Researcher: The target is CutA, a divalent-cation tolerance protein from an unclassified member of Candidatus Micrarchaeota. The site spans a helical face, neighbouring strands and loops, and the binder is an antibody Fv.

Target sequence: MLLIFSTFPSKKEAEAPAENAVKKGLAKCANIFPCSSIYKWKGKIQNEKEWVLELKASEKKYAEIESLLLKSHPYELPAIYAIKAERISGKFNAWIRD

Starting design: VH: QVQLVQSGAEVKKPGSSVKVSCKASGYTLSGDLLHWVRQAPGQGLEWIGWIYALLDFTEYNEKFKGKATITADESTNTAYMELSSLRSEDTAVYYCARDLDKKGLRYWGQGTLVTVSS VL: DIQMTQSPSTLSASVGDRVTITCRSSQSIYHYRRGNRLEWYQQKPGKAPKLLIYKISNLASGVPARFSGSGSGTEFTLTISSLQPDDFATYYCFQTYSKPFTFGQGTKVEVK

In silico complex, binder last:
């Protein structure tokens, strides 16, 4: 199972690809949560509210999910990355792989 | 060469529906975003929505949710837009347009006039 | 929704004139990460719109160098340095900063 992450400037902009990914079976579920983002851009420190999209999907779906996020993302250089789950409960893993 | 060829003009009665086609040639439609835009007679342009056909991802201008349904058929390299419950204010020219890597709407179909008359 | 307001609505000009069209957004459409999300289109009667400028100031392929775009924040301009007969048309600005994407109401450039 992969956890696939991307950050968005608004909740609605995160919700659109999340709903599509779940509807199409690319991901089994999506979590969306607010965060404070601190980063340097053009020499200035930025402090902005963002929304993290976390998609739970099989490894086979990564390329399609990345394509969806790249095409739909409002940012020119979006953060998109994945983390592999080390351990997964059996019933949950079966549902992700179904 | 890249082309978008739309279906011909339609005259419809109020309450009916219409399905406009947009056939792509010279590229694979599913790999890019395709937008739909309308222009009522003597009026400006309005964005309706888009489709990423590869993954059947659509987004709509809220004004057109429930009115417009955007789909695509990858096997025929053709996108569609269906308008339901037609009213006289739906009379417009409808365009499809290819979004080239977020660098603007570079290629446009010729437009399809939909006339809704009582 | 972001409203785009163009001025003037109609402009009478002669071949050789410098033409400037203004587009104003109801809120700033600049963000460090979203980039420059303003485009200009030309449309002639009975024809589809044609892309002129993308990302505020980038000239689209095949568009003559007499066209230029500028602006930031809430105010954007399209300039035609020396109007040609082919340039009599209606011009639209278009923002793709935030959904729904919106056009300006248009500026008709007509012969004086």
């Amino acid at each position: 199972m992969l956890l696939i992450f991307s950050t968005f400037p608004s909740k609605k902009e995160a919700e659109a690809p999340a709903e599509n990914a779940v509807k199409k079976g690319l991901a089994k579920c999506a979590n969306i949560f607010p965060c404070s983002s601190i980063y340097k851009w053009k020499g200035k420190i930025q402090n902005e509210k963002e929304w993290v999209l976390e998609l739970k999907a099989s490894e086979k779906k990564y390329a399609e999910i990345e394509s969806l996020l790249l095409k739909s993302h409002p940012y020119e250089l979006p953060a998109i990355y994945a983390i592999k789950a080390e351990r997964i409960s059996g019933k949950f893993n079966a549902w992700i792989r179904d | 060469q890249v082309q978008l060829v739309q279906s011909g003009a339609e005259v419809k009665k109020p309450g009916s529906s219409v399905k406009v086609s947009c056939k792509a040639s010279g590229y694979t439609l599913s790999g890019d975003l395709l937008h739909w835009v309308r222009q009522a007679p003597g009026q400006g342009l309005e964005w309706i929505g888009w489709i990423y056909a590869l993954l059947d991802f659509t987004e709509y201008n809220e004004k057109f949710k429930g009115k417009a349904t955007i789909t695509a058929d990858e096997s025929t390299n053709t996108a569609y837009m269906e308008l339901s419950s037609l009213r006289s204010e739906d009379t417009a020219v409808y365009y499809c347009a290819r979004d080239l890597d977020k660098k603007g709407l570079r290629y446009w179909g010729q437009g399809t006039l939909v006339t809704v008359s009582s | 929704d972001i409203q785009m307001t163009q001025s003037p609505s109609t402009l009478s000009a002669s071949v050789g004139d410098r033409v400037t069209i203004t587009c104003r957004s109801s809120q700033s459409i600049y963000h460090y990460r979203r980039g420059n999300r303003l485009e200009w289109y030309q449309q002639k009667p009975g024809k589809a719109p044609k892309l002129l400028i993308y990302k505020i100031s980038n000239l689209a392929s095949g568009v003559p160098a007499r066209f230029s775009g500028s602006g930031s924040g809430t105010e954007f301009t399209l300039t035609i340095s020396s109007l040609q007969p082919d340039d009599f048309a209606t011009y639209y600005c278009f923002q793709t900063y935030s959904k729904p994407f919106t056009f300006g109401q248009g500026t008709k450039v007509e012969v004086k």

Modeller: Every effect described here rests on a computed assessment of a predicted structure, and nothing is measured. Binder residues carry H: or L: for the heavy or light chain, target residues have no prefix, and numbering is sequential along each chain.

At the start, CDR-H2 lies across the helices, H:D32 pairs with K71, and CDR-L1 reaches the strands and the loop around Y75. Each variant is compared with its parent, the best design so far.

Researcher: Would H:Y52F with L:Y32P bind better or worse than the starting design?

Modeller: Better, by prediction, so this becomes the parent. Without its hydroxyl, H:F52 gives up a hydrogen bond to S67 but rests against S67, L68 and K71, a plausible fit for a nonpolar ring. L:P32 keeps the tyrosine's contact with W41 and loses Q46; proline may also stiffen the loop. Neither substitution can be credited separately.

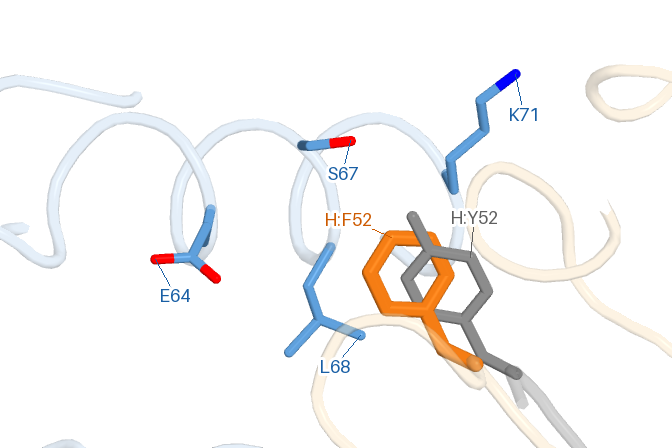
H:Y52F beside S67, L68 and K71, with the old side chain gray, the new one orange and target residues blue. In every panel, a dashed line is a polar contact in that particular model; the description keeps to bonds found in a majority of the models.

Researcher: How do you rate H:D101N with L:R34S?

Modeller: Most likely very harmful to predicted binding. H:D101 loses its salt bridge to K71. L:R34 had paired with E13 and leaned on P9 and P74, whereas serine only grazes the loop from P74 to E76. Either lost charge pair could be responsible.

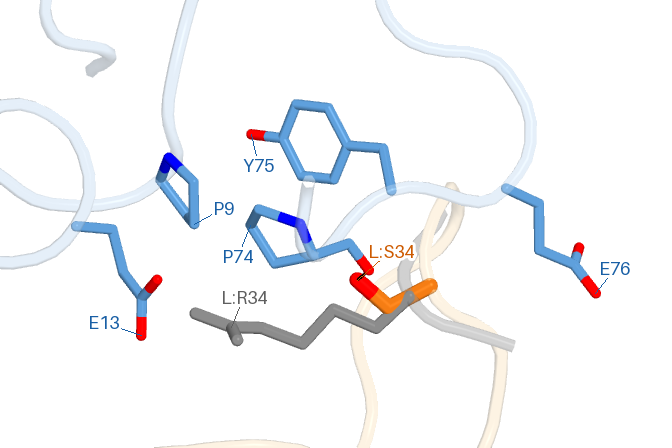
L:R34S with P9, E13, P74, Y75 and E76.

Researcher: Which binds more tightly, the H:G31W variant or the parent?

Modeller: The parent is predicted to. Glycine hardly meets K71, and the tryptophan variant adds a backbone hydrogen bond there, but H:L33 loses contact with K71 and S72. The bulky residue may unsettle CDR-H1 by more than the bond repays.

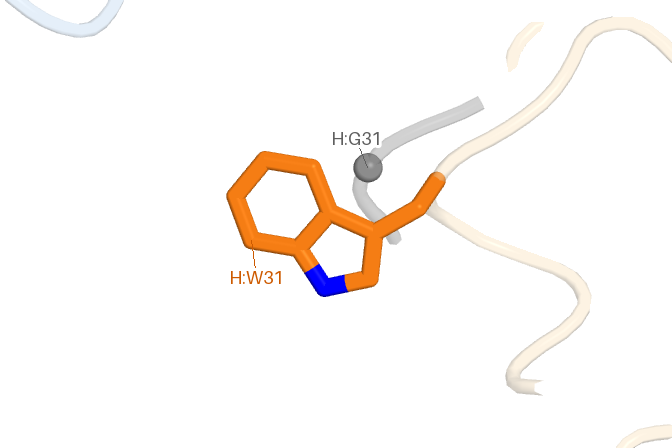
H:G31W, with no target residue near enough to draw.

Researcher: Does H:T58I improve binding over the parent?

Modeller: No, predicted binding declines. H:T58 in CDR-H2 makes a backbone hydrogen bond to N20, while isoleucine has no stable target contact. H:L33 and H:W50 also leave S72. Since the lost bond involves backbone, threonine may help by setting the local loop shape.

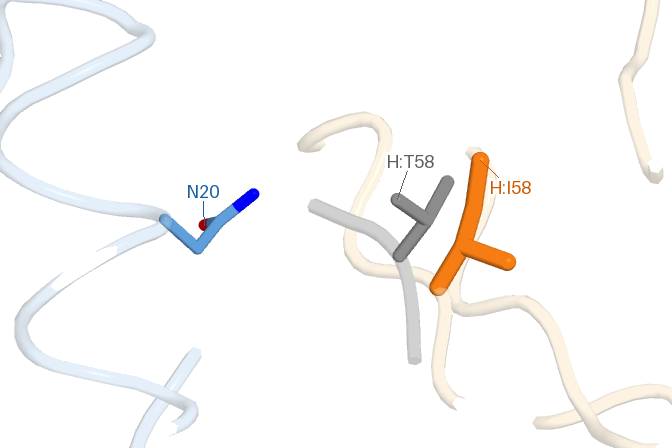
H:T58I beside N20.

Researcher: How does H:G31R with L:R34P fare?

Modeller: Far worse in the predictions. H:R31 gains a backbone hydrogen bond to K71, though it puts a positive charge near that lysine. L:P34 lies against P74 and Y75 but cannot replace arginine's salt bridge to E13 or its reach to P9. Losing E13 is again a suspect, although the substitutions are not separated.

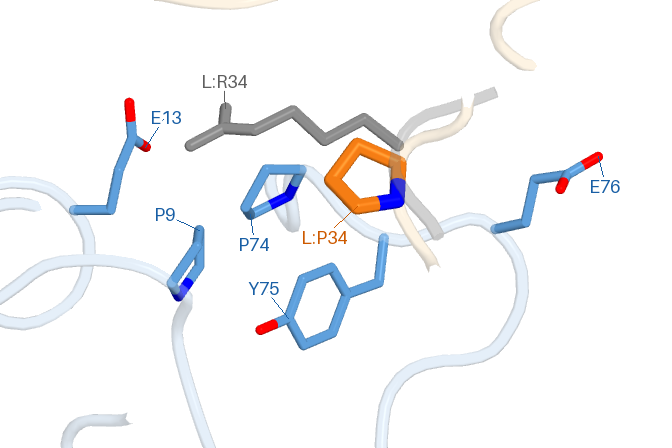
L:R34P with P9, E13, P74, Y75 and E76.

Researcher: Would L:R33G with L:R34A bind better or worse than the parent?

Modeller: Far worse, as modelled. L:R33 had lain along Y39 and Y75, paired with E50 and bonded backbone to backbone with E76, while L:R34 paired with E13. The variant cannot be placed reliably on the target, so its contacts are unknown. Stripping both long, positive side chains probably removes CDR-L1's hold on this acidic region.

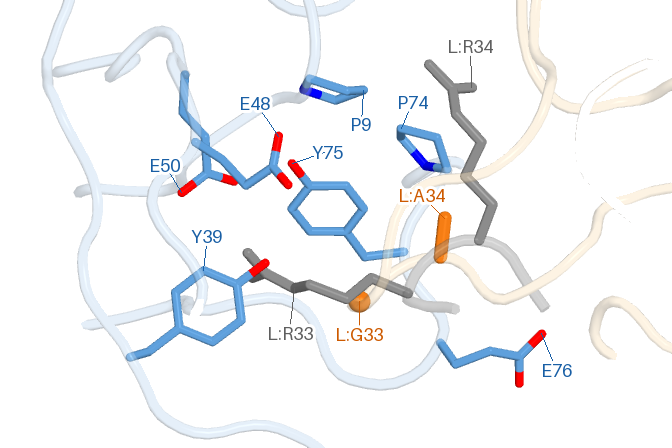
L:R33G and L:R34A with P9, Y39, E50, Y75 and E76.

Researcher: Rate H:L55P together with H:F57L.

Modeller: Most likely a large loss in predicted binding. In the parent, H:L55 touches L26, E64 and L68, and H:F57 spreads over P17, N20, A21, K24, L26 and L68. No dependable bound arrangement emerges for the variant. Proline may distort CDR-H2, and leucine offers less surface than the ring, so both could weaken this largely nonpolar fit.

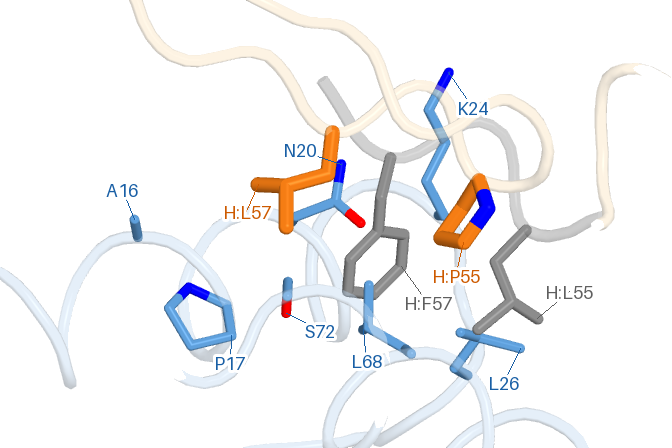
H:L55P and H:F57L with P17, N20, K24, L26 and L68.

Researcher: Compare H:L55F with the parent: which binds more tightly?

Modeller: The variant is expected to, and it becomes the parent. Phenylalanine keeps L26, E64 and L68, adds S67 and gains a backbone hydrogen bond to N20. Nearby, H:F57 picks up A16 and S72, while H:L33 and H:W50 release S72. The larger ring appears to fill this part of the helical face more fully.

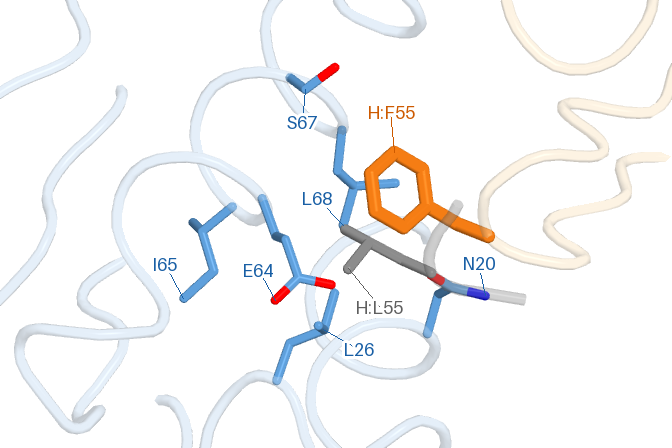
H:L55F among N20, L26, E64, S67 and L68.

Researcher: Does H:G31K improve on this parent?

Modeller: No, predicted binding is on a par, and the parent stays. Like glycine, lysine only skims K71, and the other contacts are unchanged. Its side chain probably points into solvent, where it adds little and costs little.

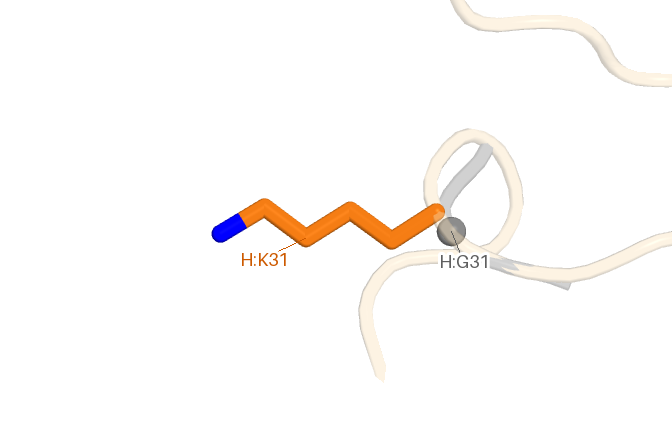
H:G31K, with no target residue close enough to show.

Researcher: How does H:F52T with H:K102L fare?

Modeller: Much worse, by prediction. Threonine has no lasting contact where the ring met S67, L68 and K71. In CDR-H3, H:K102 had donated hydrogen bonds to the backbone of L70 and H73; leucine's side chain cannot, and merely brushes H73. A new salt bridge between H:D56 and K24 does not make up for the combined losses.

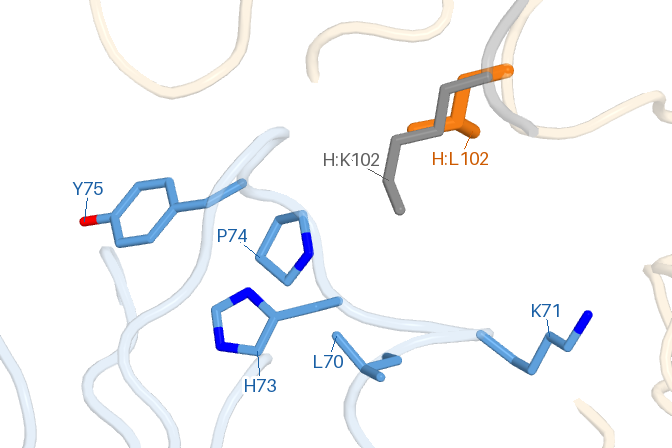
H:K102L with L70, K71, H73, P74 and Y75.

Researcher: Would H:L54K with L:R33K bind better or worse?

Modeller: Better, as computed, and both carry forward into the new parent. H:K54 is as marginal to S67 as the leucine was. L:K33 preserves arginine's contacts with Y39 and Y75, its salt bridge to E50 and its backbone bond with E76, while L:P32 loses Y39. These contacts do not explain the gain.

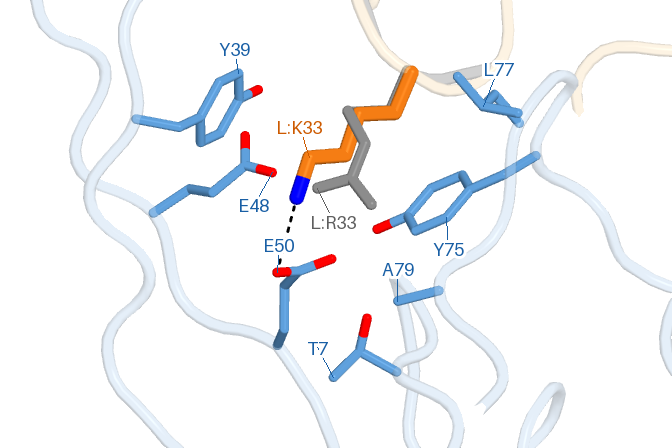
L:R33K with Y39, E48, E50 and Y75.

Researcher: How do you rate H:D32Y with H:F57H?

Modeller: Most likely harmful, going by the predictions. Tyrosine forfeits the salt bridge of H:D32 and scarcely reaches K71. Histidine keeps A16, N20 and L68 but loses P17 and S72, as might suit a smaller, more polar ring. The cost could come from either change.

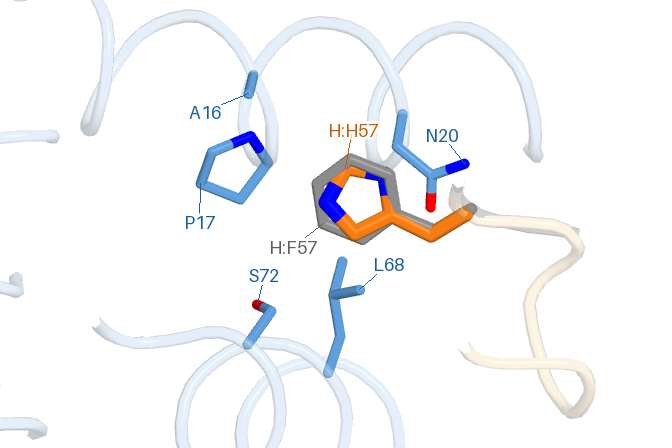
H:F57H with A16, P17, N20, L68 and S72.

Researcher: Which binds more tightly, the parent or a variant with H:D101N alone?

Modeller: Neither; they look equivalent in the predictions, so the parent is kept. Asparagine loses the salt bridge and only grazes K71, perhaps harmlessly because H:D32 still pairs with that lysine. This points to L:R34S as the main cause of the earlier large drop, though the parent has changed since then.

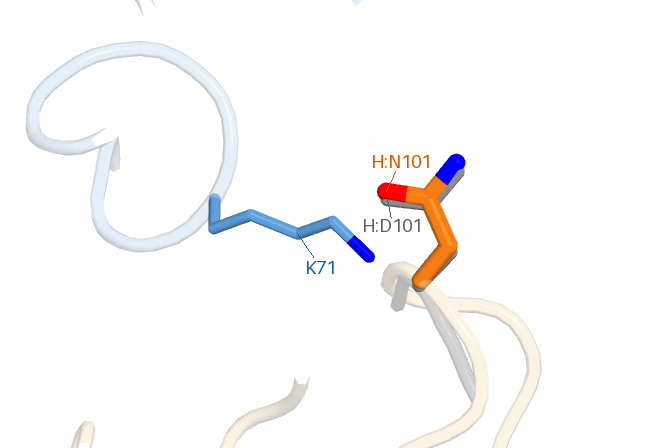
H:D101N beside K71.

Researcher: Does H:F52I with H:D56L improve binding?

Modeller: No, modelled binding falls. Isoleucine touches K71 and S72 but gives up the ring's contacts with S67 and L68. H:L56 settles against K24, which aspartate hardly met. A branched side chain may cover the helix less well than a flat ring, but the effect of H:D56L cannot be separated out.

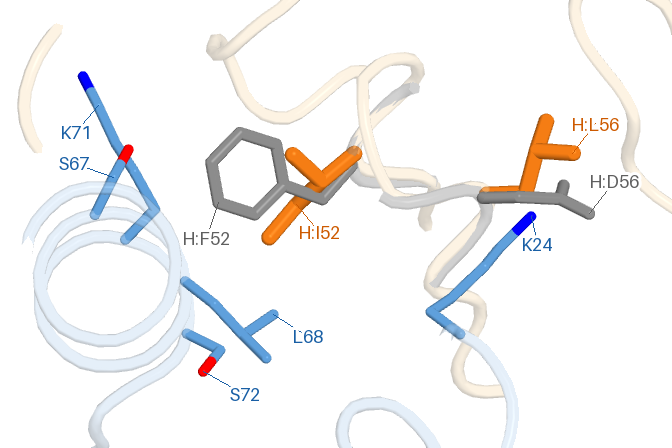
H:F52I and H:D56L with K24, S67, L68, K71 and S72.

Researcher: How does H:F55Y with L:R34A fare against the parent?

Modeller: It is predicted to fare far worse. H:Y55 retains phenylalanine's contacts and adds hydrogen bonds to S67 and the backbone of E64, although H:F52 loses S67. Alanine gives up the E13 salt bridge and the close fit against P9 and Y75. Every variant replacing L:R34 drops sharply, which implicates that arginine, though it is never changed alone.

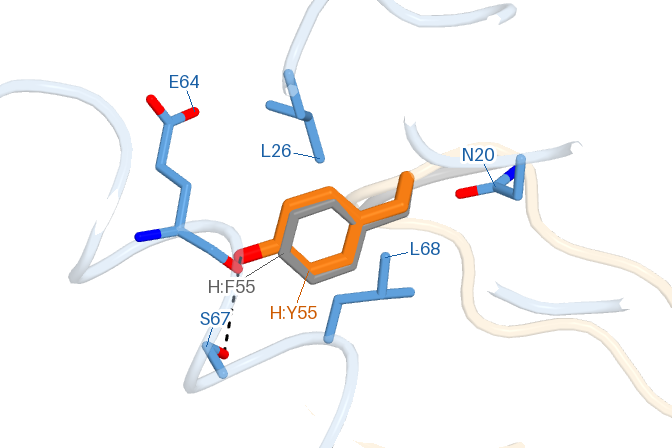
H:F55Y among N20, L26, E64, S67 and L68.

Researcher: Would H:F52H bind better or worse than the parent?

Modeller: Worse, by prediction. Histidine makes a hydrogen bond to the backbone of S67 but loses phenylalanine's snug fit against S67, L68 and K71. This single substitution suggests that nonpolar coverage of the leucine and the lysine's hydrocarbon stem is worth more here than a polar bond.

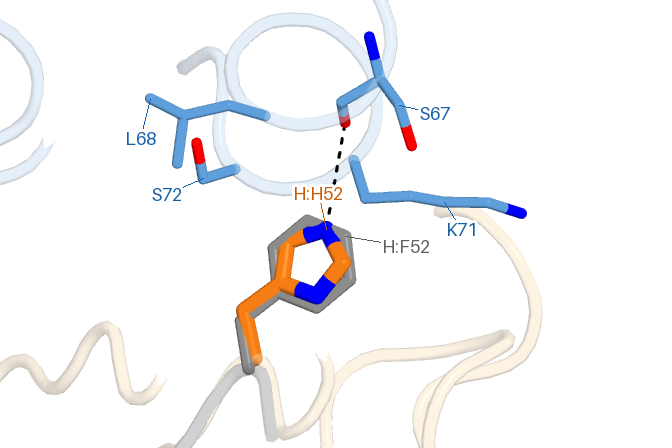
H:F52H with S67, L68, K71 and S72.

Researcher: Rate H:D101Y combined with L:G35D.

Modeller: Most likely harmful to predicted binding. H:Y101 trades the salt bridge for surface contact with K71. L:G35 hardly touched E76, whereas aspartate presses a negative charge against it. Since H:D101N loses the same bridge without clear cost, repulsion at E76 is a reasonable suspect, though tyrosine's bulk may contribute.

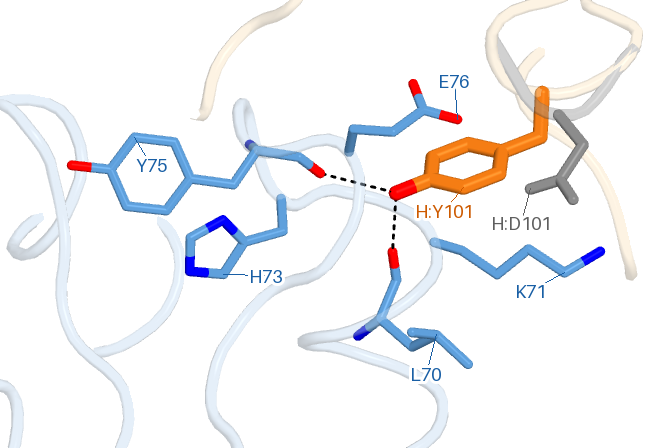
H:D101Y with L70, K71, H73, Y75 and E76.

Researcher: Which design is best overall?

Modeller: The one carrying H:Y52F, H:L54K, H:L55F, L:Y32P and L:R33K. It is predicted to bind far better than the start, with a confidently modelled interface.

Final design: VH: QVQLVQSGAEVKKPGSSVKVSCKASGYTLSGDLLHWVRQAPGQGLEWIGWIFAKFDFTEYNEKFKGKATITADESTNTAYMELSSLRSEDTAVYYCARDLDKKGLRYWGQGTLVTVSS VL: DIQMTQSPSTLSASVGDRVTITCRSSQSIYHPKRGNRLEWYQQKPGKAPKLLIYKISNLASGVPARFSGSGSGTEFTLTISSLQPDDFATYYCFQTYSKPFTFGQGTKVEVK

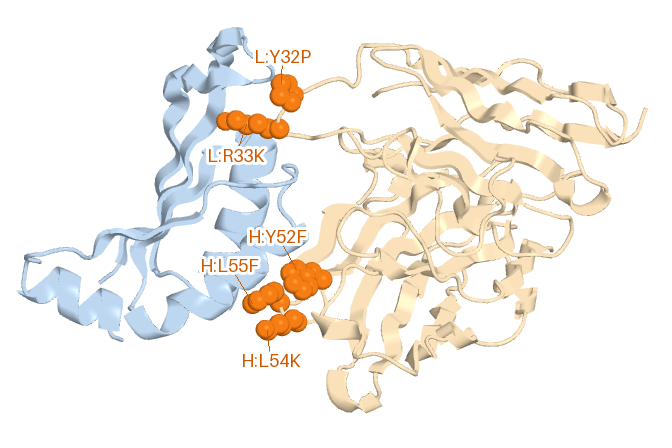
The whole final complex, with the target pale blue, the binder pale orange and side chains that differ from the start as orange spheres.

Researcher: What does this target want from a binder?

Modeller: On the helical face, the predictions favor nonpolar aromatic rings around L68: H:F52, H:F55 and H:F57. Single substitutions support the first two, while the case for H:F57 rests on paired changes. They also favor keeping H:T58 beside them.

Toward the acidic residues, they favor long, positive side chains, with L:K33 at E50 and L:R34 at E13, both also lying against Y75. H:K102 supplies a donor to the backbone of L70 and H73, and H:D32 an acidic partner for K71, though the evidence for all four comes from paired substitutions. The charge on H:D101 appears dispensable.

The predictions argue against shortening L:R34, putting smaller or more polar residues in the aromatic cluster, placing tryptophan at H:G31 and, probably, bringing an acid next to E76. An added hydrogen bond does not reliably compensate for lost nonpolar contact or the lost pairing with E13.